# Mutating a nanobody against a YCII-related domain

The nanobody covers a largely helical surface of the YCII-related domain-containing protein from *Peribacillus cavernae*, where hydrophobic side chains lie among charged and polar ones. All structures and outcomes described here are computed, and none has been tested by experiment.

Target sequence: MFKAGFYENRVIIHPKNVAAYHCELSVGAFQNKKGVVISLRYVVLLNKTSKETPEDITVAHGHYLKDMHEGKKVVYSGPLEKIGGMVVYDANSKEEARKLVELDPFVSGNYREYEIYEWKQTIGL

Starting nanobody: QVQLQESGGGLVQAGGSLRLSCAASGRPVRLMTMGWYRQAPGKERELVATIFSSGVKGYADSVRGRFTIARDNAKNTVYLQMNSLNPEDTAVYYCNAFEIRPLSGDFDLYWGQGTQVTVSS

The two are predicted to dock like this:
Amino acid sequence: MFKAGFYENRVIIHPKNVAAYHCELSVGAFQNKKGVVISLRYVVLLNKTSKETPEDITVAHGHYLKDMHEGKKVVYSGPLEKIGGMVVYDANSKEEARKLVELDPFVSGNYREYEIYEWKQTIGL
Amino acid sequence: QVQLQESGGGLVQAGGSLRLSCAASGRPVRLMTMGWYRQAPGKERELVATIFSSGVKGYADSVRGRFTIARDNAKNTVYLQMNSLNPEDTAVYYCNAFEIRPLSGDFDLYWGQGTQVTVSS
Repeated sequence: MFKAGFYENRVIIHPKNVAAYHCELSVGAFQNKKGVVISLRYVVLLNKTSKETPEDITVAHGHYLKDMHEGKKVVYSGPLEKIGGMVVYDANSKEEARKLVELDPFVSGNYREYEIYEWKQTIGL
Repeated sequence: QVQLQESGGGLVQAGGSLRLSCAASGRPVRLMTMGWYRQAPGKERELVATIFSSGVKGYADSVRGRFTIARDNAKNTVYLQMNSLNPEDTAVYYCNAFEIRPLSGDFDLYWGQGTQVTVSS
């Protein structure tokens, strides 16, 4: 089970516009009783380049991820077969997510390129 | 709330040395991830060196073995010692600091104004 457990800890919040729509998307949610807060996540692909990643940068990347995870900005992270890696951010906007990504030593050192996608999580909330 | 002030830039001949300083106010440097970045004209900003609150350090390939990042908690200052400078090191150097507060999850990111380093051949 991925780290969707934070939604399991939350009561269903009565609607704003998004919560009413979420009831239509979510199995078992009730649109007329209460809303559900949809957590917007940003999936980042850290694509390998031809540039070899030095050991100290790899260690620094690990510390970056640890700090971001403890601060609840990174929800999931891991290797992505053949591509490089994937990091899932919990951020208030794509702009915030981009600022966070660009602090990753893999990115700021130009060892990896990134793609960033908004992910509207519907199951596992 | 955090202010970062770089100093120590200037003109130096190839092979020479400079030490950059980044004095922080408003927050102890030991609690933040500190870094040096540089941007040459027409190029994207790139990481030069970083130091985490744990003391873990990382360096760009182009500076490894020549540059050293260090933190002085008593002076609330981070340094970049730059040795064996070459013309490709010419850039504006920026100090950076960031922190994610454990309780609130607030993300704080600060940049200095930059200091010019010019290495003549």

Numbering is sequential along each chain and follows no antibody scheme. Initially, CDR2 lies against target V59, A60, H63 and Y64, CDR3 covers target M68, L100 and L103, and the framework reaches target D56, S108 and Y111. Each step mutates the incumbent, the best binder so far.

## G58R + L109F

G58R + L109F is predicted to be severely damaging. In the incumbent, G58 of CDR2 grazes target D56 and I57, while L109 of CDR3 rests on target L103. The variant has no reliable pose. Arginine may be too large for its site, but the two effects cannot be separated.

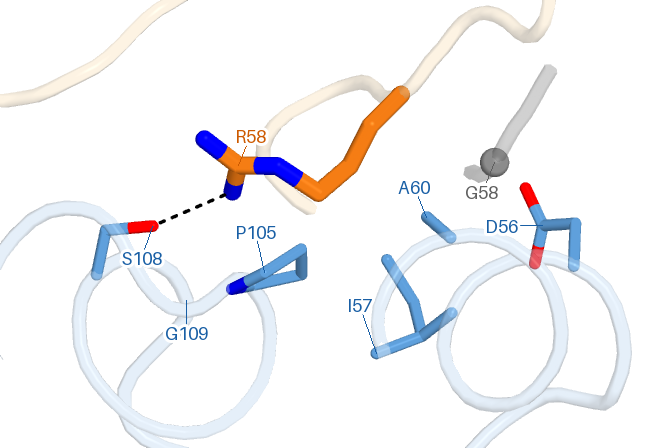
G58R near target D56, I57 and P105, with the old side chain gray, the new one orange and target residues blue. Only one of the repeated predictions is pictured each time, with dashes for its possible hydrogen bonds; the text goes by what most predictions agree on, which may be fewer bonds.

## G58F + F107Y

Pairing G58F with F107Y is also predicted to be severely damaging. Binder F107 originally contacts target L100 and L103, and again the variant cannot be placed with confidence. Bulk at binder position 58 is the shared suspect, although a hydroxyl beside two leucines could also be costly.

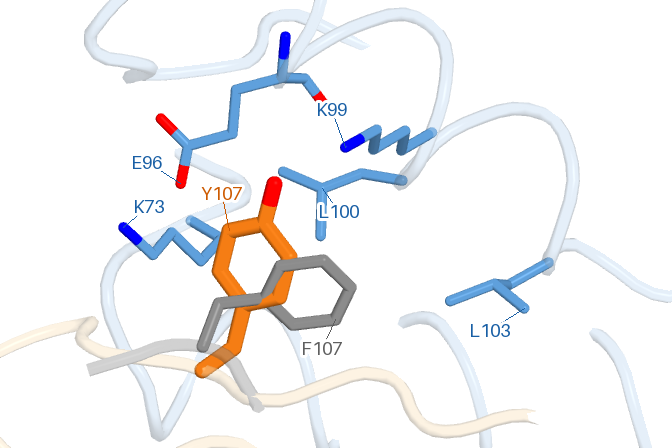
F107Y, superimposed on the earlier pose, near target K99, L100 and L103.

## S54E + L103R

S54E + L103R is predicted to be advantageous and becomes the incumbent. In CDR2, glutamate keeps serine's hydrogen bond to target H63, packs against that ring and forms a salt bridge with target K66, despite the like charge of nearby D67. Binder position 103 makes no lasting contact before or after, and framework D61 loses its hydrogen bond to target Y111. Either mutation could supply the gain.

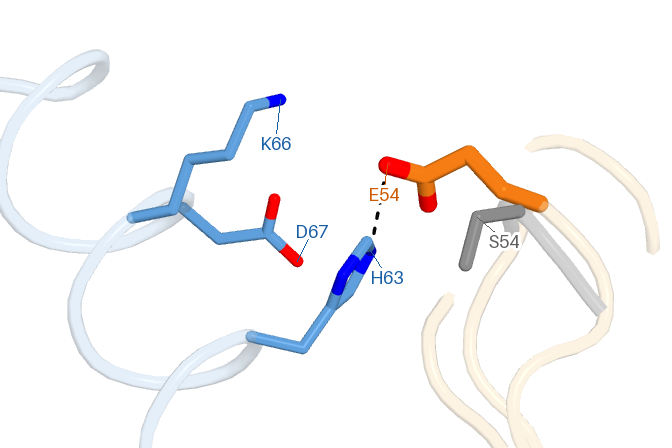
S54E beside target H63, K66 and D67.

## E54P

The prediction for E54P is damaging. Proline still touches target H63 but gives up the hydrogen bond and the salt bridge to K66. These losses, or proline's constraint on the loop, may explain the result.

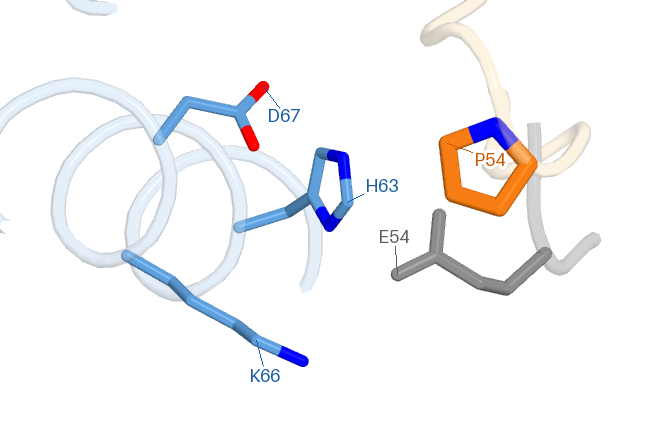
E54P beside target H63, K66 and D67.

## I100V

I100V, in CDR3, is predicted to be advantageous and is carried forward. Valine retains isoleucine's contacts with target M68, G71 and K73, while binder F98 gains target Y64 and binder F107 gains target K99. A side chain shorter by one carbon may let the loop settle closer.

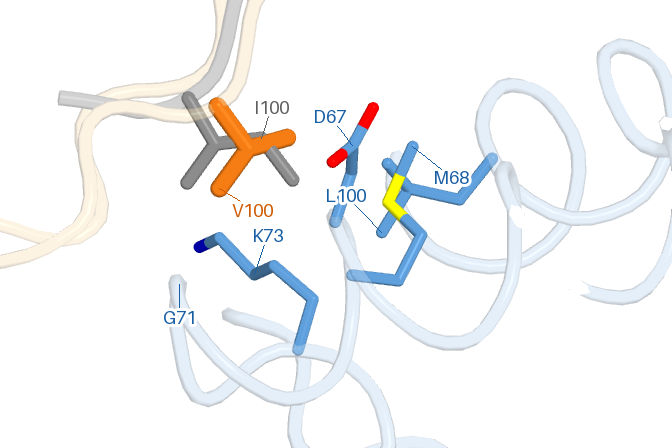
I100V among target M68, G71 and K73.

## G58A + F98Y

Together, G58A + F98Y are predicted to be advantageous, and both enter the incumbent. Alanine packs against target D56 and I57, which glycine only brushed, suggesting room for a methyl group. Binder Y98 keeps target M68 and L103 but loses Y64. Elsewhere, binder D61 regains target Y111 and binder V100 leaves target K73. Neither mutation can be credited alone.

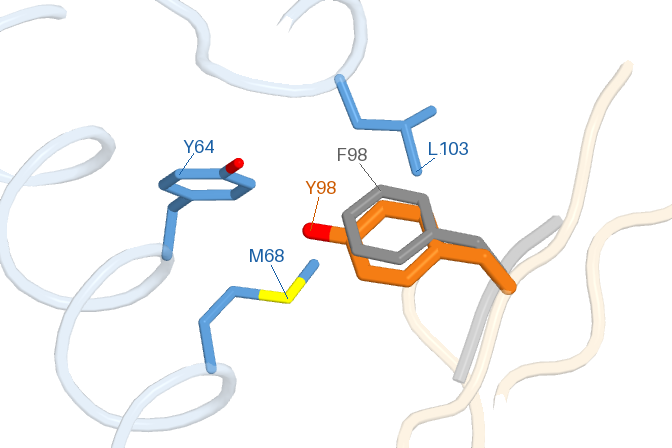
F98Y with target Y64, M68 and L103.

## G105S

G105S is predicted to be damaging. The backbone of this CDR3 glycine hydrogen-bonds to target K73, which serine hardly reaches. Binder V100 also loses target M68 and G71, although binder T33 and Y98 gain hydrogen bonds to target D67. Glycine may permit a loop shape that a side chain disfavors.

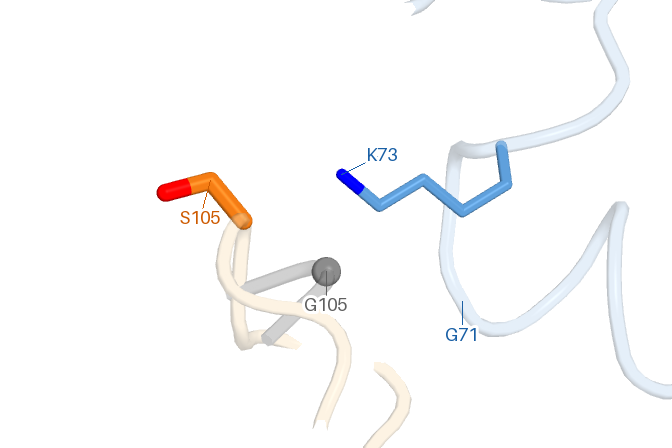
G105S near target G71 and K73.

## V100D

A severely damaging effect is predicted for V100D. Valine's contacts with target M68 and G71 give way to one with D67. The likely cost is the exchange of hydrophobic packing for two neighboring negative charges.

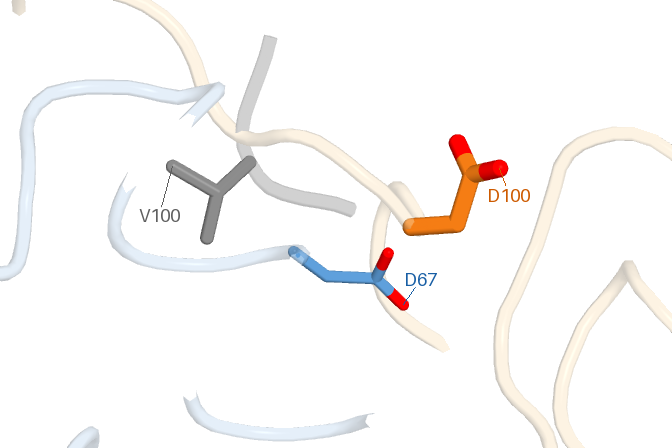
V100D beside target D67, with the old binder superimposed on the new pose.

## R30S

R30S is predicted to be tolerated, with essentially no change. Neither residue at this CDR1 position holds a contact with the target, and the incumbent keeps arginine.

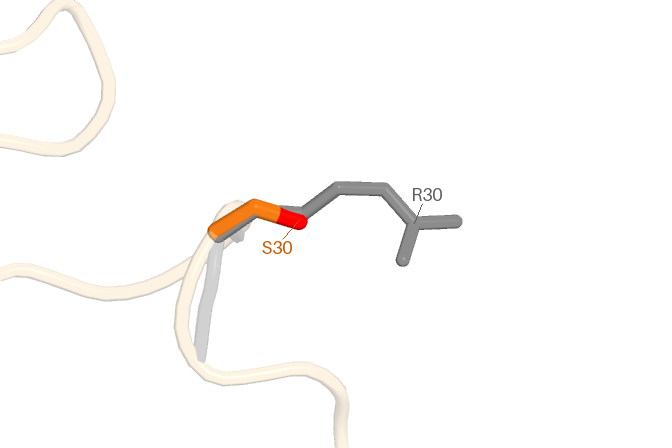
R30S, with no target residue close enough to draw.

## V56G + L109W

V56G + L109W is predicted to be strongly damaging. Glycine removes valine's packing against target H63, whereas tryptophan extends from target L103 to E96, K99 and L100. Meanwhile, binder F52, A58 and Y98 lose target Y64, I57 and L103, respectively. The large ring may gain its contacts at the expense of the wider fit, though the missing valine could matter as much.

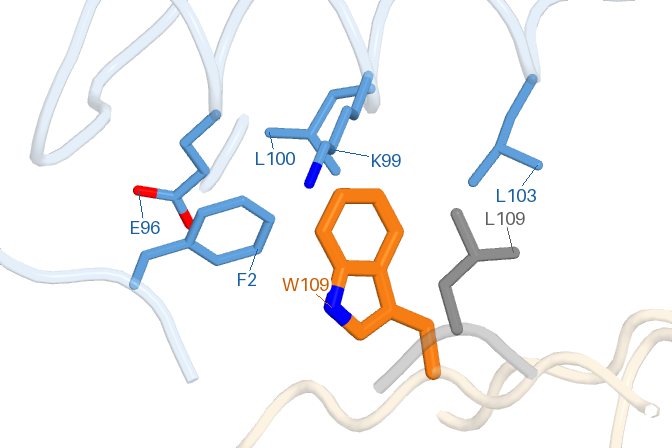
L109W among target E96, K99, L100 and L103.

## N96G + R101F

For the CDR3 pair N96G + R101F, the prediction is severely damaging. Binder N96 and R101 only skim target L103 and G71, respectively; afterward, glycine has no stable contact and phenylalanine lies against target E70. Binder Y37, A58 and V100 lose target S108, I57 and M68, respectively, so the replaced residues may support the interface indirectly.

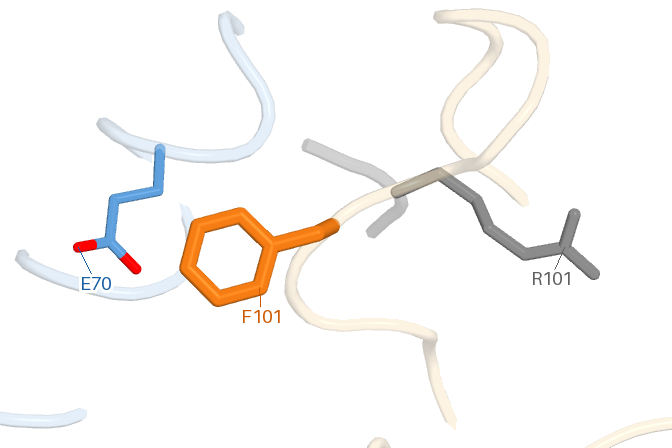
R101F beside target E70.

## F52K + Y59L

In CDR2, F52K + Y59L is predicted to be strongly damaging. Phenylalanine spans target A60, H63 and Y64, while lysine keeps only H63 and adds a salt bridge to D67. Leucine preserves the backbone hydrogen bond to target D56, making lost aromatic packing the likelier cause.

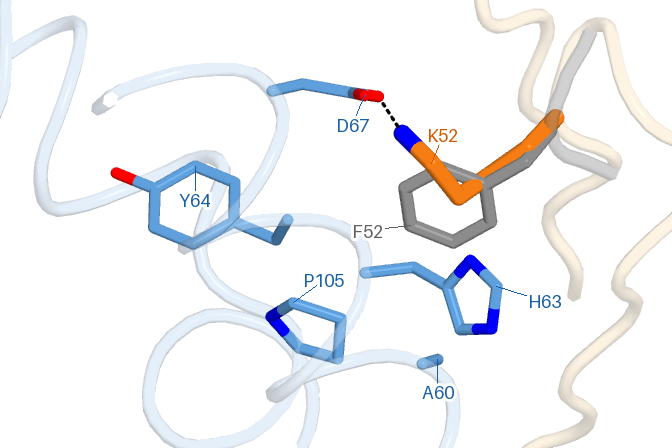
F52K with target A60, H63, Y64 and D67.

## Y59F + G105Q

Y59F + G105Q is predicted to be damaging. The backbone bond from binder position 59 to target D56 again survives, but glutamine loses glycine's bond to target K73 and merely brushes K72. Binder V100 leaves target M68 and G71, and binder F107 leaves target L103. The resemblance to G105S implicates the glycine replacement.

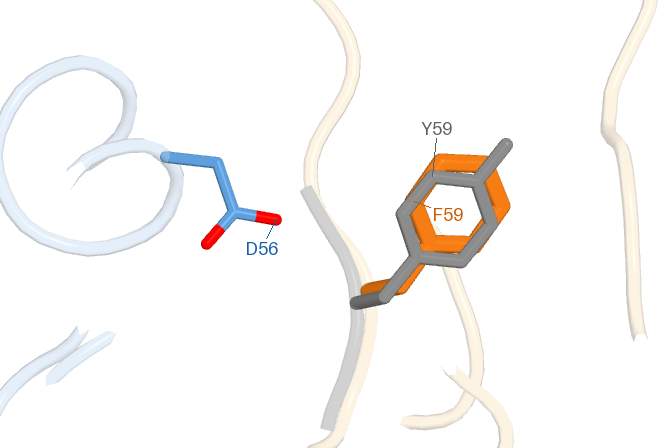
Y59F beside target D56.

## E54S + V56I

The combination E54S + V56I is predicted to be tolerated, roughly matching the incumbent without replacing it. Serine loses the hydrogen bond and most contact with target H63, while isoleucine packs there as valine did. Relief of the repulsion from target D67 may offset the loss, especially as the incumbent no longer shows the salt bridge to K66.

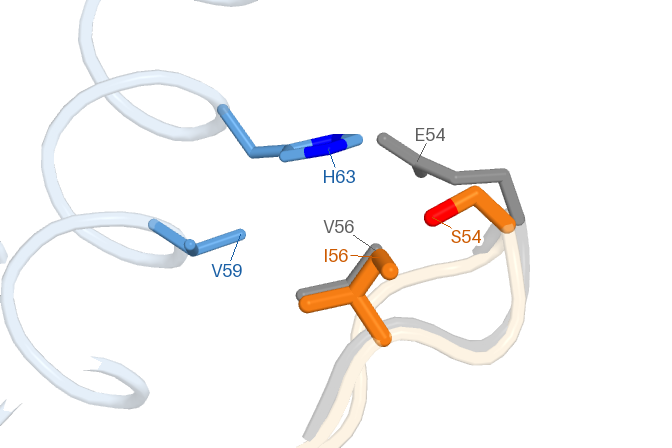
V56I and E54S near target V59 and H63.

## R103Q + G105E

A damaging outcome is predicted for R103Q + G105E. In the incumbent, binder R103 and G105 make backbone hydrogen bonds to target K72 and K73, respectively, and neither replacement keeps a stable contact. Binder V100 again loses target M68 and G71, as with the earlier replacements of this glycine.

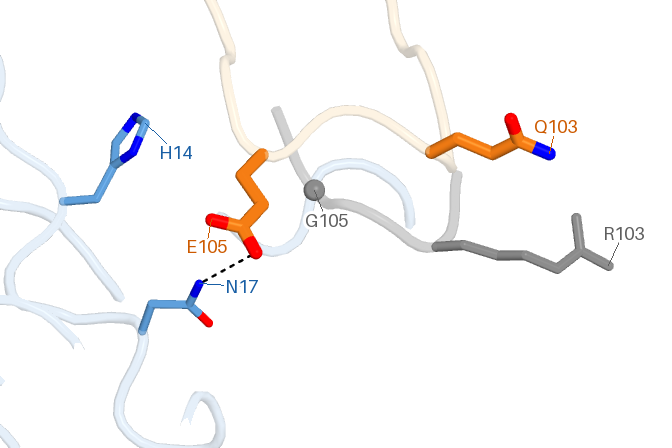
G105E and R103Q with target H14 and N17, the old binder superimposed on the new pose.

## L109F

On its own, L109F is predicted to be damaging. Phenylalanine adds target K99 and L100 to leucine's contact with L103, but binder V100 loses target M68 and binder G105 loses its bond to target K73. As with tryptophan, extra bulk appears to unsettle other contacts.

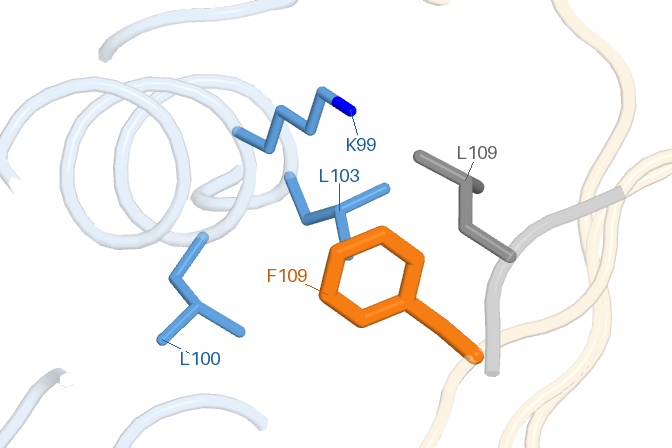
L109F against target K99, L100 and L103.

## What the predictions favor

The best design carries S54E + G58A + F98Y + I100V + L103R. Its interface is confidently modelled and is predicted to be far better than the starting one.

Final sequence: QVQLQESGGGLVQAGGSLRLSCAASGRPVRLMTMGWYRQAPGKERELVATIFSEGVKAYADSVRGRFTIARDNAKNTVYLQMNSLNPEDTAVYYCNAYEVRPRSGDFDLYWGQGTQVTVSS

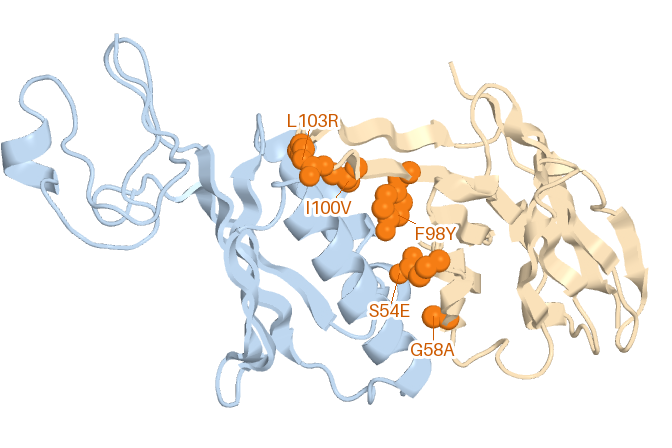
The final complex, with the target pale blue, the binder pale orange and side chains that differ from the start as orange spheres.

In CDR2, the predictions favor aromatic F52 over target A60, H63 and Y64, an aliphatic residue at position 56, and a small alanine at 58 against target D56 and I57. Binder position 54 accepts glutamate, or serine alongside I56. The framework contributes Y37 and L47 on target S108, D61 on target Y111, and an R64 salt bridge to target D56.

In CDR3, they favor aromatic residues at 98 and 107, valine at 100 and leucine at 109, together covering target M68, L100 and L103. Glycine at binder position 105 maintains the backbone bond to target K73.

The predictions disfavor proline at binder position 54, aspartate at 100, a side chain at 105 and aromatic bulk at 109. On the evidence of paired mutations, large residues at 58, lysine at 52 and joint replacement of N96 and R101 are also unfavorable. Added contacts appear to help only when the existing hydrophobic packing and backbone bonds largely survive.